# Two helices against the winged face of a bacterial threonine transporter domain

## The starting design and how it sits

The target is a threonine transporter from Bacteria, and the sequence modelled may be one domain of it. The binder is a 68-residue minibinder. Everything below is computed: the structures are models and the outcomes are predictions from a model's own view of the interface, with nothing measured.

Target sequence: MRIYNTNPEIGCRILLLLGIVKEAYSAERLGYYDYFSLHLNDLKDGYEGLHPSNPNHSSEIIIKRKTIKNAITYLISKGLLTVVYSASGFKYKNTDLADHLIELLDNTYSLEYKKCVIEVDNFFRNMKDDDIKKYVTNNIGKWVGQFEDEGD

Starting binder sequence: NKILRYLLRIFQLAEKTHIQNVKKFKDIIEKNELSEEDRKYVEELVRLSEENIIEVREIIKELKRMLQ

Structure prediction before any mutation:
Amino acid sequence: MRIYNTNPEIGCRILLLLGIVKEAYSAERLGYYDYFSLHLNDLKDGYEGLHPSNPNHSSEIIIKRKTIKNAITYLISKGLLTVVYSASGFKYKNTDLADHLIELLDNTYSLEYKKCVIEVDNFFRNMKDDDIKKYVTNNIGKWVGQFEDEGD
Amino acid sequence: NKILRYLLRIFQLAEKTHIQNVKKFKDIIEKNELSEEDRKYVEELVRLSEENIIEVREIIKELKRMLQ
């Protein structure tokens, strides 16, 4: 049985993700990026998701926020992430130590995840955190509407 | 010895990184008006980072001994 989203697996993905975007992101933004990098078909037709589709997209995105925060804290405790604090709150970025670990992650899964991150970042890079949140909220409603008769 | 020297370099970088993080986290606590929840969060980050400095330093000592 394939086990998905274990703590080490989430940590490795966050490192790869931040290695691609090369700037500090909030935990919420990291969660959106990770979700869409694993389910790229939700953003772009013609791509396969790295993980099985989940008909409860909104529930999965919300649940993943706590898991992402736990993985972030674990990575900080190992010296792999650091914090940037501002009026907009906490953001996280890779440390120099993390760059060395990332170079060791060259298996097929890691390479494919990085490709997905690049596509997600192309979609979101010019959007602010609030804009991404609005996009997700609007589109989750459409996806949930597949199970409810919303009419929009 | 190539592997041991590489590991020593990595753990020395880890020690430096943890020290930098502790300083940054303490600065965040000192220089900002954090909510109680945010303050507790950053204090936990300090605690975790300081614990790992101790562990990393022990590893560095052992690696240096092995390289003698």
């Amino acid at each position: 049985m394939r086990i998905y989203n274990t703590n080490p697996e989430i940590g490795c993905r966050i490192l790869l993700l931040l290695g691609i975007v090369k700037e500090a992101y909030s935990a919420e933004r990291l969660g959106y990026y990770d979700y869409f990098s694993l389910h790229l078909n939700d953003l772009k037709d013609g791509y396969e998701g790295l993980h099985p589709s989940n008909p409860n997209h909104s529930s999965e995105i919300i649940i993943k926020r706590k898991t992402i925060k736990n993985a972030i804290t674990y990575l900080i405790s190992k010296g792999l992430l650091t914090v940037v604090y501002s009026a907009s709150g906490f953001k996280y970025k890779n440390t120099d130590l993390a760059d060395h670990l990332i170079e060791l992650l060259d298996n097929t899964y890691s390479l494919e995840y990085k490709k997905c991150v690049i596509e997600v970042d192309n979609f979101f890079r010019n959007m602010k955190d609030d804009d991404i949140k609005k996009y997700v909220t609007n589109n989750i409603g459409k996806w949930v509407g597949q199970f409810e008769d919303e009419g929009d | 010895n190539k592997i041991l020297r590489y590991l020593l370099r990595i753990f020395q970088l880890a020690e430096k990184t943890h020290i930098q993080n502790v300083k940054k986290f303490k600065d965040i606590i000192e220089k900002n008006e954090l909510s109680e929840e945010d303050r507790k969060y950053v204090e936990e980050l300090v605690r975790l980072s300081e614990e790992n400095i101790i562990e990393v330093r022990e590893i560095i000592k052992e690696l240096k001994r092995m390289l003698q």

The starting design presents two helices joined by a short loop. On helix 1, binder residues I10, L13 and A14 lie near target L97 and H100, T17 sits by target G79 and T95, and H18 lies against target K78. Further along, N21 and K24 hydrogen-bond with the target strand residues L81 to V83, F25 rests on target I76 and V83, and I28 meets target Y85. The loop residues N32 and L34 also lean on Y85. On helix 2, D38, Y41 and V42 face target F90, with Y41 also hydrogen-bonded to target Y92. L45 covers target I76, while L48 and N52 sit at target S77.

Each mutant below carries its edits on the best design so far, and is compared with that design.

## Helix 1 along the strands, and the leucines of helix 2

The first mutant combines N21S and I28V. Binding to the target after these edits is predicted to be far worse, so the starting design stands. In that design, the N21 side chain hydrogen-bonds to target T82 and to the backbone of target L81; S21 keeps no lasting contact with the target. V28 still rests on target Y85. Serine is shorter than asparagine and lacks its amide, which probably explains the lost hydrogen bonds, though the pairing leaves the share of I28V unknown.

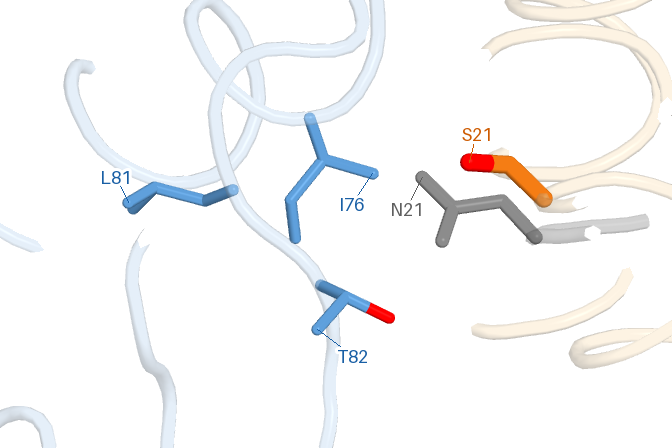
Close-up of N21S, with the old side chain in gray, the new one in orange and target residues I76, L81 and T82 in blue. Throughout, dashed lines are the polar contacts of just the one model drawn; a bond that most other predictions lack is treated as absent in the text.

The next mutant carries Y6L and L48A. With both applied, binding is presumably much reduced, and the starting design is kept. Y6 has no settled partner on the target before or after its edit. L48, by contrast, lies against target S77, and A48 only grazes target I3 and S77. Binder I10 also loses target H100. Alanine's smaller side chain plausibly leaves this part of helix 2 poorly covered, but Y6L cannot be cleared of blame.

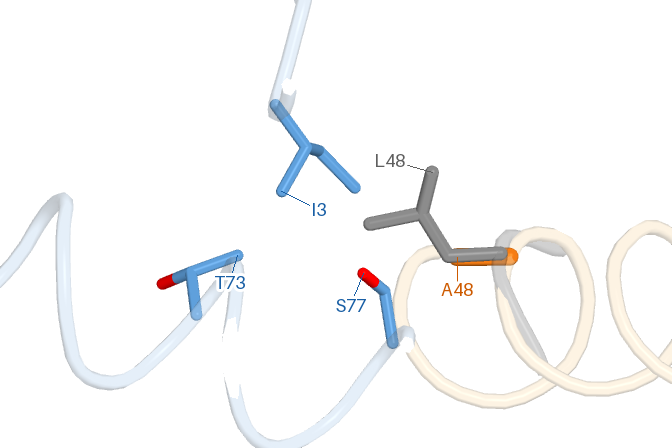
Close-up of L48A, with target residues I3, T73 and S77 drawn.

L13Y and L45Y then come together. Against the target, this variant is predicted to perform far worse than the best design so far, which remains the start. The new side chains do not lack contacts. Y13 keeps target D96, L97 and H100 and adds a hydrogen bond to D96, while Y45 reaches target T73, I76, V83 and Y92, with a hydrogen bond to Y92. Elsewhere, I10 loses H100, A14 loses L97 and Y41 loses F90. Tyrosine is bulkier and more polar than leucine, so the two edits may disturb their neighbours, but the contacts alone do not settle why the drop is so large.

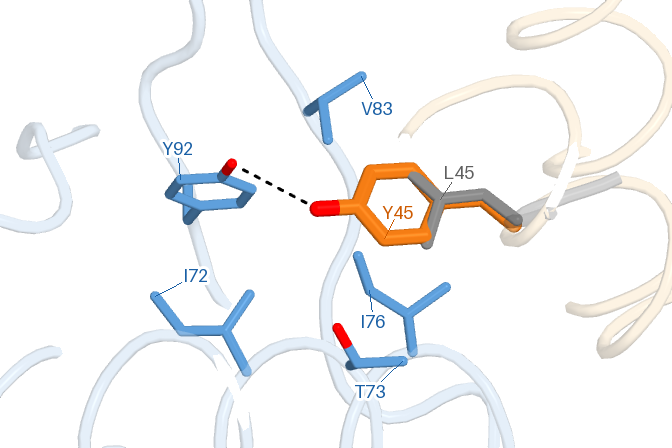
Close-up of L45Y, with target residues I72, T73, I76, V83 and Y92 drawn.

## The close approach at G79 and the V83 strand

T17A and K24I make up the next mutant. The annotation for this binder is that it should bind the target better; it becomes the best design so far, and both edits are carried forward. A17 stays against target G79 and T95, as T17 does. K24 gives up its hydrogen bond to the backbone of target V83, and I24 makes only light contact with T82 and V83. The gain therefore comes despite a lost hydrogen bond. A likely reason is that smaller or less polar side chains suit these positions, though the pair does not show which edit matters more.

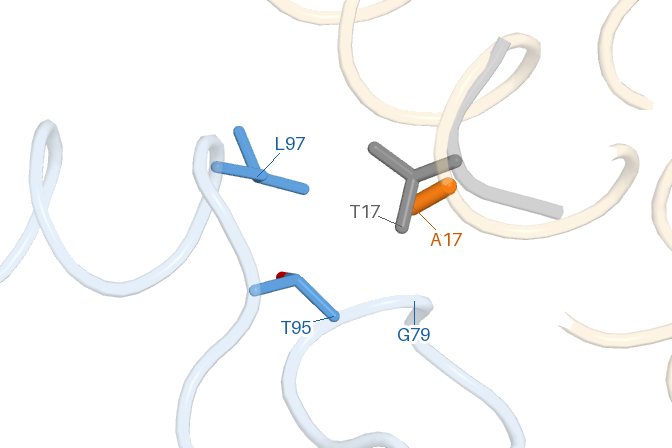
Close-up of T17A, with target residues G79, T95 and L97 drawn.

On that new background come R9K and E33D. If they are introduced, the expected verdict for binding is no real change, and the best design so far is retained. Neither R9 nor E33 has a lasting contact with the target. K9 brushes target H100, and D33 remains free. Both edits preserve charge, which fits the flat result.

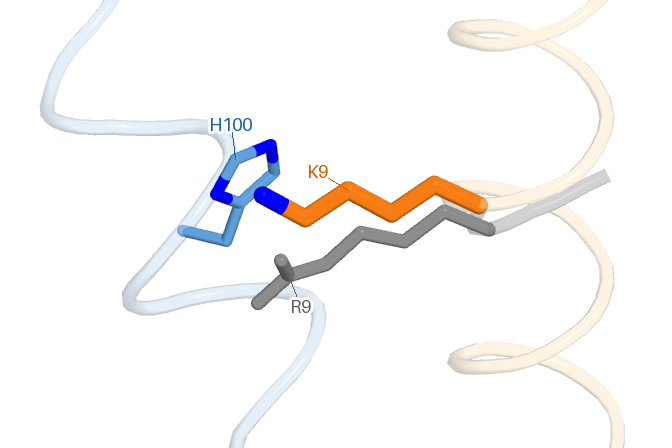
Close-up of R9K, with target residue H100 drawn.

A17S is next, paired with L45V. Binding after these edits is predicted to be far worse, and the best design so far is unchanged. S17 still sits against target G79 and T95 and even gains a hydrogen bond to the backbone of G79. V45 still covers target I76. The losses lie nearby: L13 leaves target H100, and Y41 leaves F90 and exchanges its hydrogen bond to Y92 for one to T73. Valine is smaller than leucine and serine more polar than alanine, so either edit could contribute; the extra hydrogen bond evidently does not compensate.

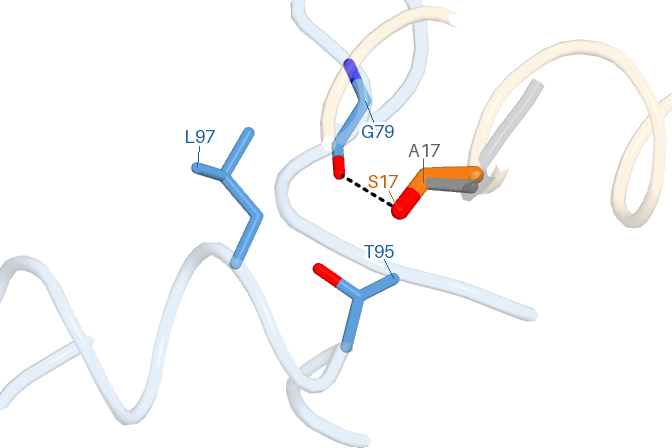
Close-up of A17S, with target residues G79, T95 and L97 drawn.

R9K returns, now with E36G. With these applied, binding is presumably maintained, and neither edit is adopted. K9 again only skims target H100. E36 on helix 2 has no settled target partner, and neither does G36. Removing a side chain that is not engaged with the target would be expected to matter little.

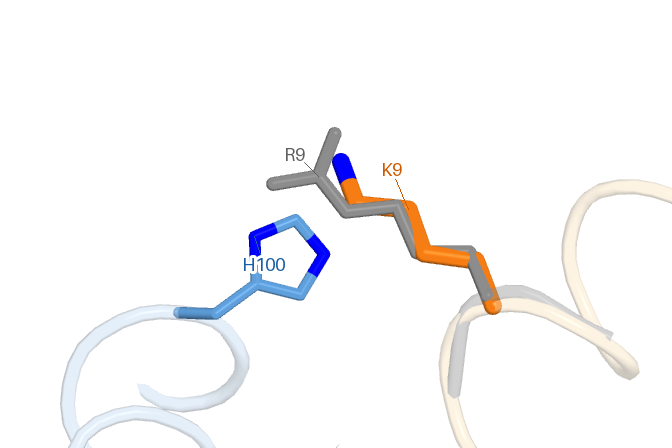
Close-up of R9K beside target residue H100.

## The first turns of helix 1 and the residues that follow

The next mutant places two aromatic residues on helix 1, through I10F and A17Y. Against the target, it is predicted to perform worse than the best design so far, which is kept. F10 widens the contact of I10 with target L97 to include H100 and L101. Y17 lies on target T95, D96 and L97 and hydrogen-bonds to D96, but it no longer rests on G79. Tyrosine is much larger than alanine, so crowding at position 17 is a reasonable inference, although I10F may share in the loss.

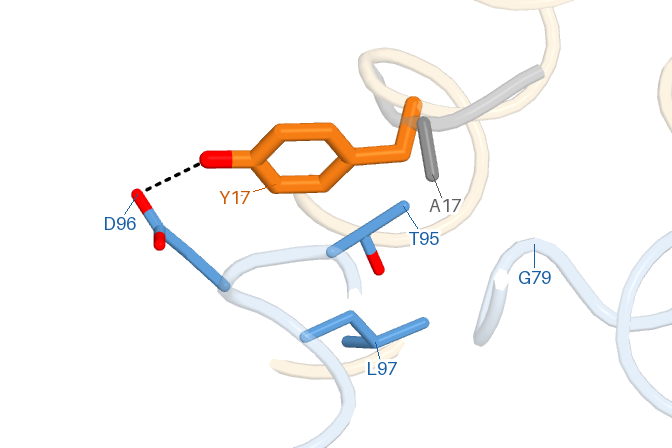
Close-up of A17Y, with target residues G79, T95, D96 and L97 drawn.

I24K restores the starting residue at position 24, accompanied by I29L. The annotation here is that the binder should bind the target worse, and I24 and I29 stay. K24 makes the same light contact with target T82 and V83 as I24 does, and the hydrogen bond to V83 seen in the starting design does not reappear. Position 29 has no lasting target contact with either residue. A charged lysine beside the nonpolar side chain of V83 is a plausible cost, but the I29L edit keeps this from being a clean test.

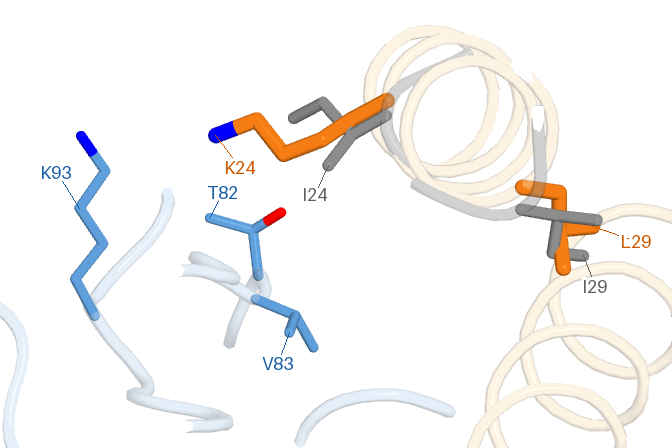
Close-up of I24K and I29L, with target residues T82, V83 and K93 drawn.

Y6E and K31N follow. If they are introduced, the predicted verdict is no clear change, and the best design so far stands. In this background Y6 does hydrogen-bond to target H100, and E6 does the same. K31 and N31 both remain without a settled target contact, while I10 moves from target L97 to L101. Both residues at position 6 are polar enough to keep the hydrogen bond, which probably explains the level result.

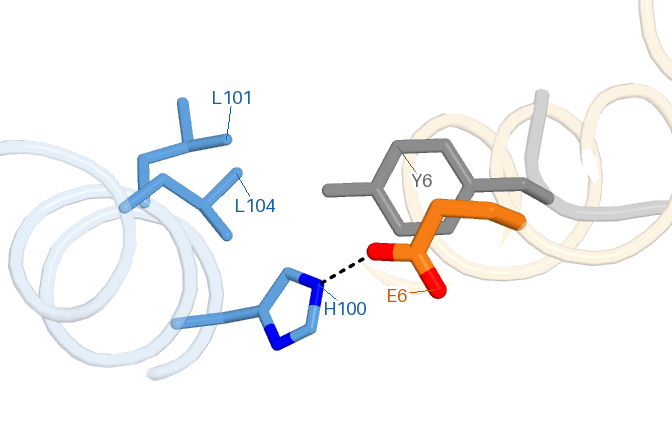
Close-up of Y6E, with target residues H100, L101 and L104 drawn.

## Helix 2 over I76, and the turn from S77 to G79

L45A and L48R both fall on helix 2. Binding after these edits is predicted to be far worse, and neither is kept. L45 covers target I76, but A45 has no lasting contact. L48 sits against target S77, while R48 only grazes T73 and S77. Y41 turns from target Y92 towards T73. One edit removes nonpolar bulk and the other adds charge, and both changes plausibly weaken a nonpolar patch; their shares cannot be separated.

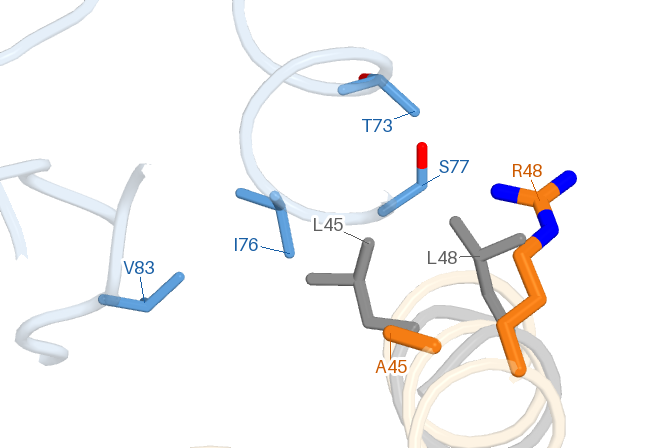
Close-up of L48R and L45A, with target residues T73, I76, S77 and V83 drawn.

H18F and I24M are the next pair. With them applied, binding is presumably reduced by a large margin, and the best design so far is retained. F18 keeps target S77 and K78 and adds G79, so contact at the site itself grows. M24 touches target T82 and V83 as lightly as I24 does. Meanwhile I10 loses L97, and Y41 loses its hydrogen bond to Y92. A large nonpolar ring may suit the area around charged K78 poorly, but I24M is not excluded as a cause.

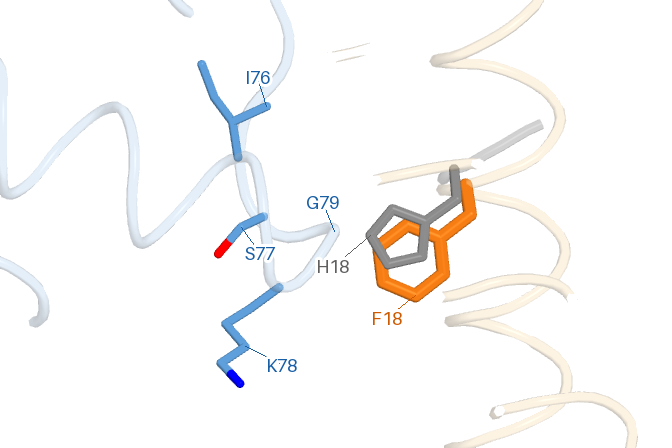
Close-up of H18F, with target residues I76, S77, K78 and G79 drawn.

L13I and S49G come next. Against the target, this variant is predicted to perform on par with the best design so far, and it is not carried forward. I13 holds target L97 and H100 just as L13 does. S49 makes only a light contact with target I76, which G49 gives up. Some neighbours rearrange, including Y41, which shifts from target Y92 to T73. Leucine and isoleucine are similar in size and equally nonpolar, which fits the result.

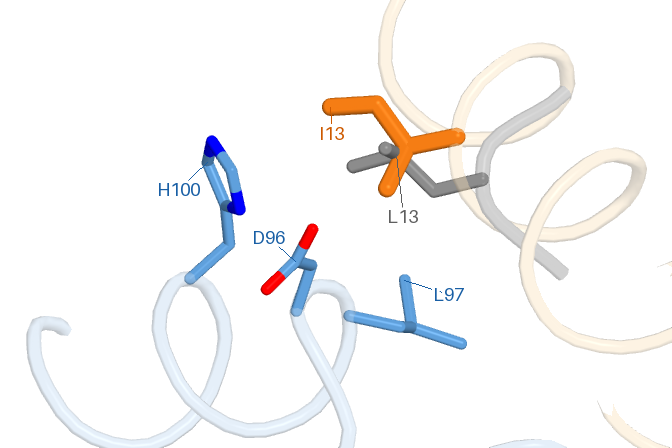
Close-up of L13I, with target residues D96, L97 and H100 drawn.

H18S is then paired with K40A. The annotation for this binder is that it should bind the target better; it becomes the best design so far, carrying both edits forward. S18 touches target K78 and G79 only lightly, where H18 lies firmly on S77 and K78. K40 has no settled target contact, and neither does A40. On helix 2, N52 exchanges its hydrogen bond to the backbone of S77 for contact with S77 and K78, and Y41 gains K69. The smaller serine may relieve crowding beside K78, though K40A could also contribute.

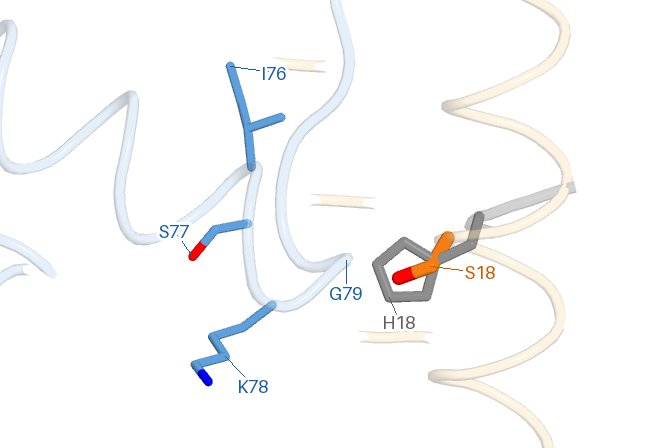
Close-up of H18S, with target residues I76, S77, K78 and G79 drawn.

## The charged edge near R2, and the aromatic strands

E44D and R47Q alter the edge of helix 2 that faces the start of the target chain. If they are introduced, the expected verdict is no real change, and the best design so far stays. E44 forms a salt bridge with target R2 and a hydrogen bond to target Y4; D44 keeps only the salt bridge. R47 lies near R2 with the same charge, and Q47 removes that repulsion. A small loss and a small relief may offset each other.

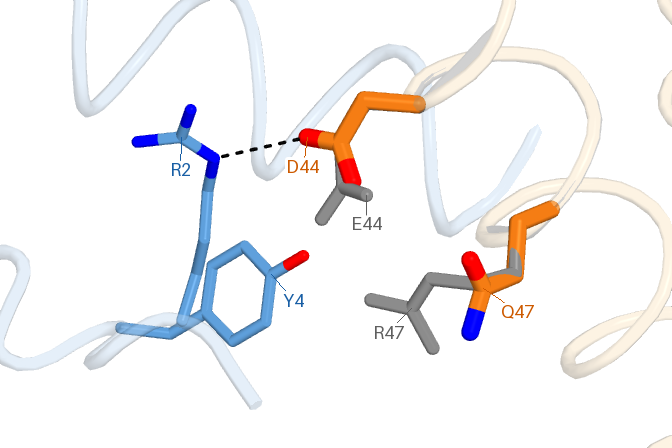
Close-up of E44D and R47Q, with target residues R2 and Y4 drawn.

E44K goes further, reversing the charge, with Q68G alongside. Binding after these edits is predicted to be about the same, and the best design so far is unchanged. K44 loses both the salt bridge to target R2 and the hydrogen bond to Y4, and only brushes target T73. Position 68 is free of the target throughout. The lost contacts would suggest a penalty, and nothing in the model explains its absence.

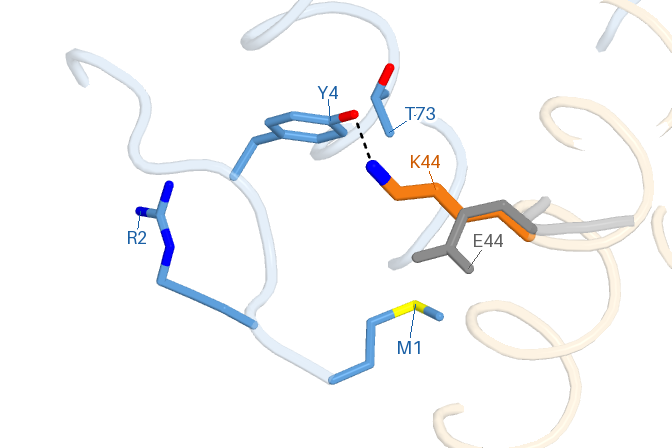
Close-up of E44K, with target residues M1, R2, Y4 and T73 drawn.

D38L and R47E move between the aromatic strands and the charged edge. With them applied, binding is presumably maintained, and neither is adopted. D38 lies against target F90, whereas L38 only grazes it. E47 ends the like-charge approach to target R2 without gaining a lasting contact of its own. Nonpolar leucine might be expected to suit F90, but the model shows no firmer contact, in keeping with the absence of a gain.

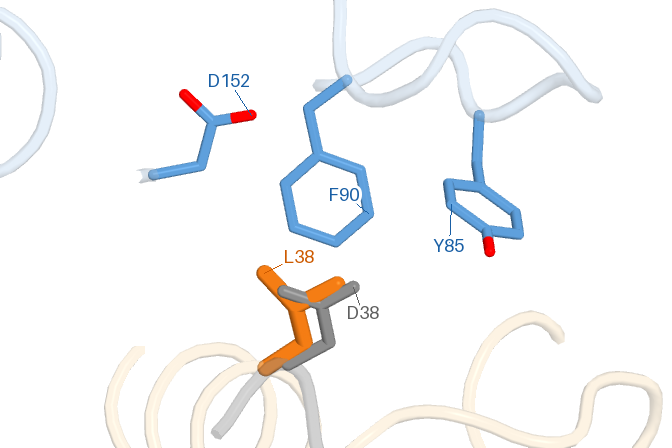
Close-up of D38L, with target residues Y85, F90 and D152 drawn.

F25N and E51K are tested together. Against the target, this variant is predicted to perform on par with the best design so far, which is kept. F25 covers target I76 and V83, while N25 merely brushes V83. E51 lightly touches target M1, and K51 lets it go. Replacing a large aromatic residue with a small polar one would normally look costly here, and the contacts do not explain why it is not.

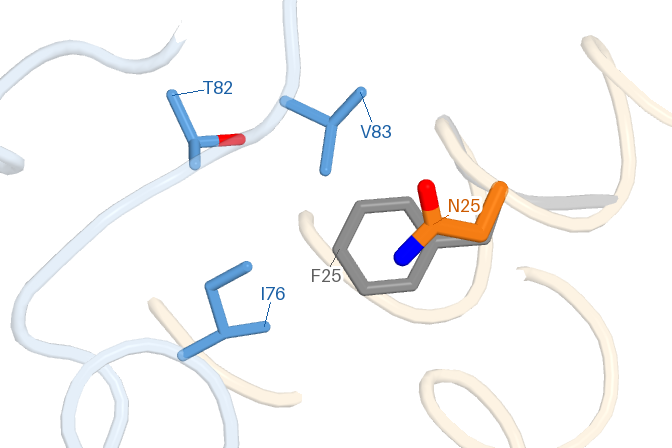
Close-up of F25N, with target residues I76, T82 and V83 drawn.

N32H and E44Q pair the loop with the charged edge. The annotation is that the binder should bind the target no differently, and the best design so far remains in place. H32 keeps the contact of N32 with target Y85. Q44 gives up the salt bridge to R2 and the hydrogen bond to Y4, and rests on target I3 instead. Both replacements retain a contact with the target, which may be why the prediction holds level.

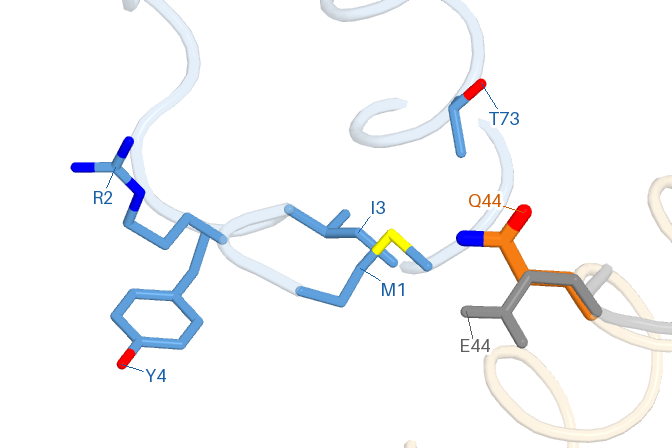
Close-up of E44Q, with target residues M1, R2, I3, Y4 and T73 drawn.

## The best design overall

The best design overall is the one that carries T17A, K24I, H18S and K40A. It is predicted to bind far better than the start, with a confidently modelled interface.

Best binder sequence: NKILRYLLRIFQLAEKASIQNVKIFKDIIEKNELSEEDRAYVEELVRLSEENIIEVREIIKELKRMLQ

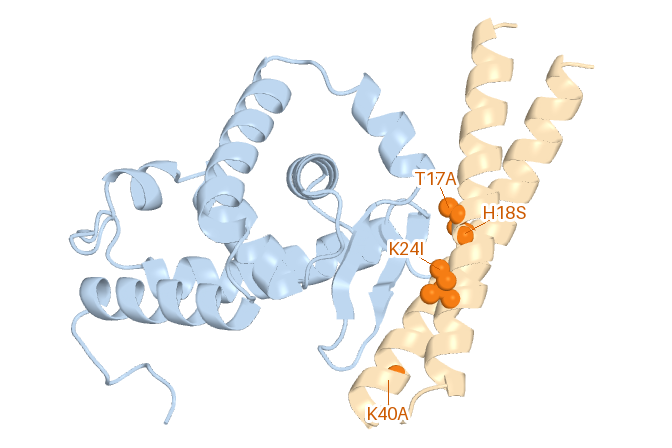
The whole final complex, with the target in pale blue, the binder in pale orange and the side chains that differ from the start as orange spheres.

## What this target wants from a binder

The predictions favor a small, nonpolar residue at binder position 17, beside target G79 and T95. Alanine is in the best design, while the mutants with serine or tyrosine there fare worse, each alongside a second edit. Position 18, near target K78, appears to favor small, polar serine over histidine and to tolerate phenylalanine poorly. Position 24, by target V83, seems better served by isoleucine than by lysine or methionine. All of these readings rest on paired edits.

On helix 2, leucine is the safest choice at positions 45 and 48, over target I76 and S77. Every mutant that alters either one is predicted to be far worse, whether the replacement is smaller, bulkier or charged. Position 13, facing target L97 and H100, accepts leucine or isoleucine, while tyrosine appears only in a poor pair. N21, with its hydrogen bonds to target L81 and T82, is worth keeping, since its one replacement accompanies a large loss.

Other contacts look more forgiving. Position 44 near target R2 tolerates even a reversed charge, and positions 25, 32 and 38 accept the changes tried. What the predictions warn against is bulk at position 17, loss of leucine at 45 and 48, and judging an edit by added contacts alone: several mutants gain hydrogen bonds or wider contact and are still predicted to bind worse.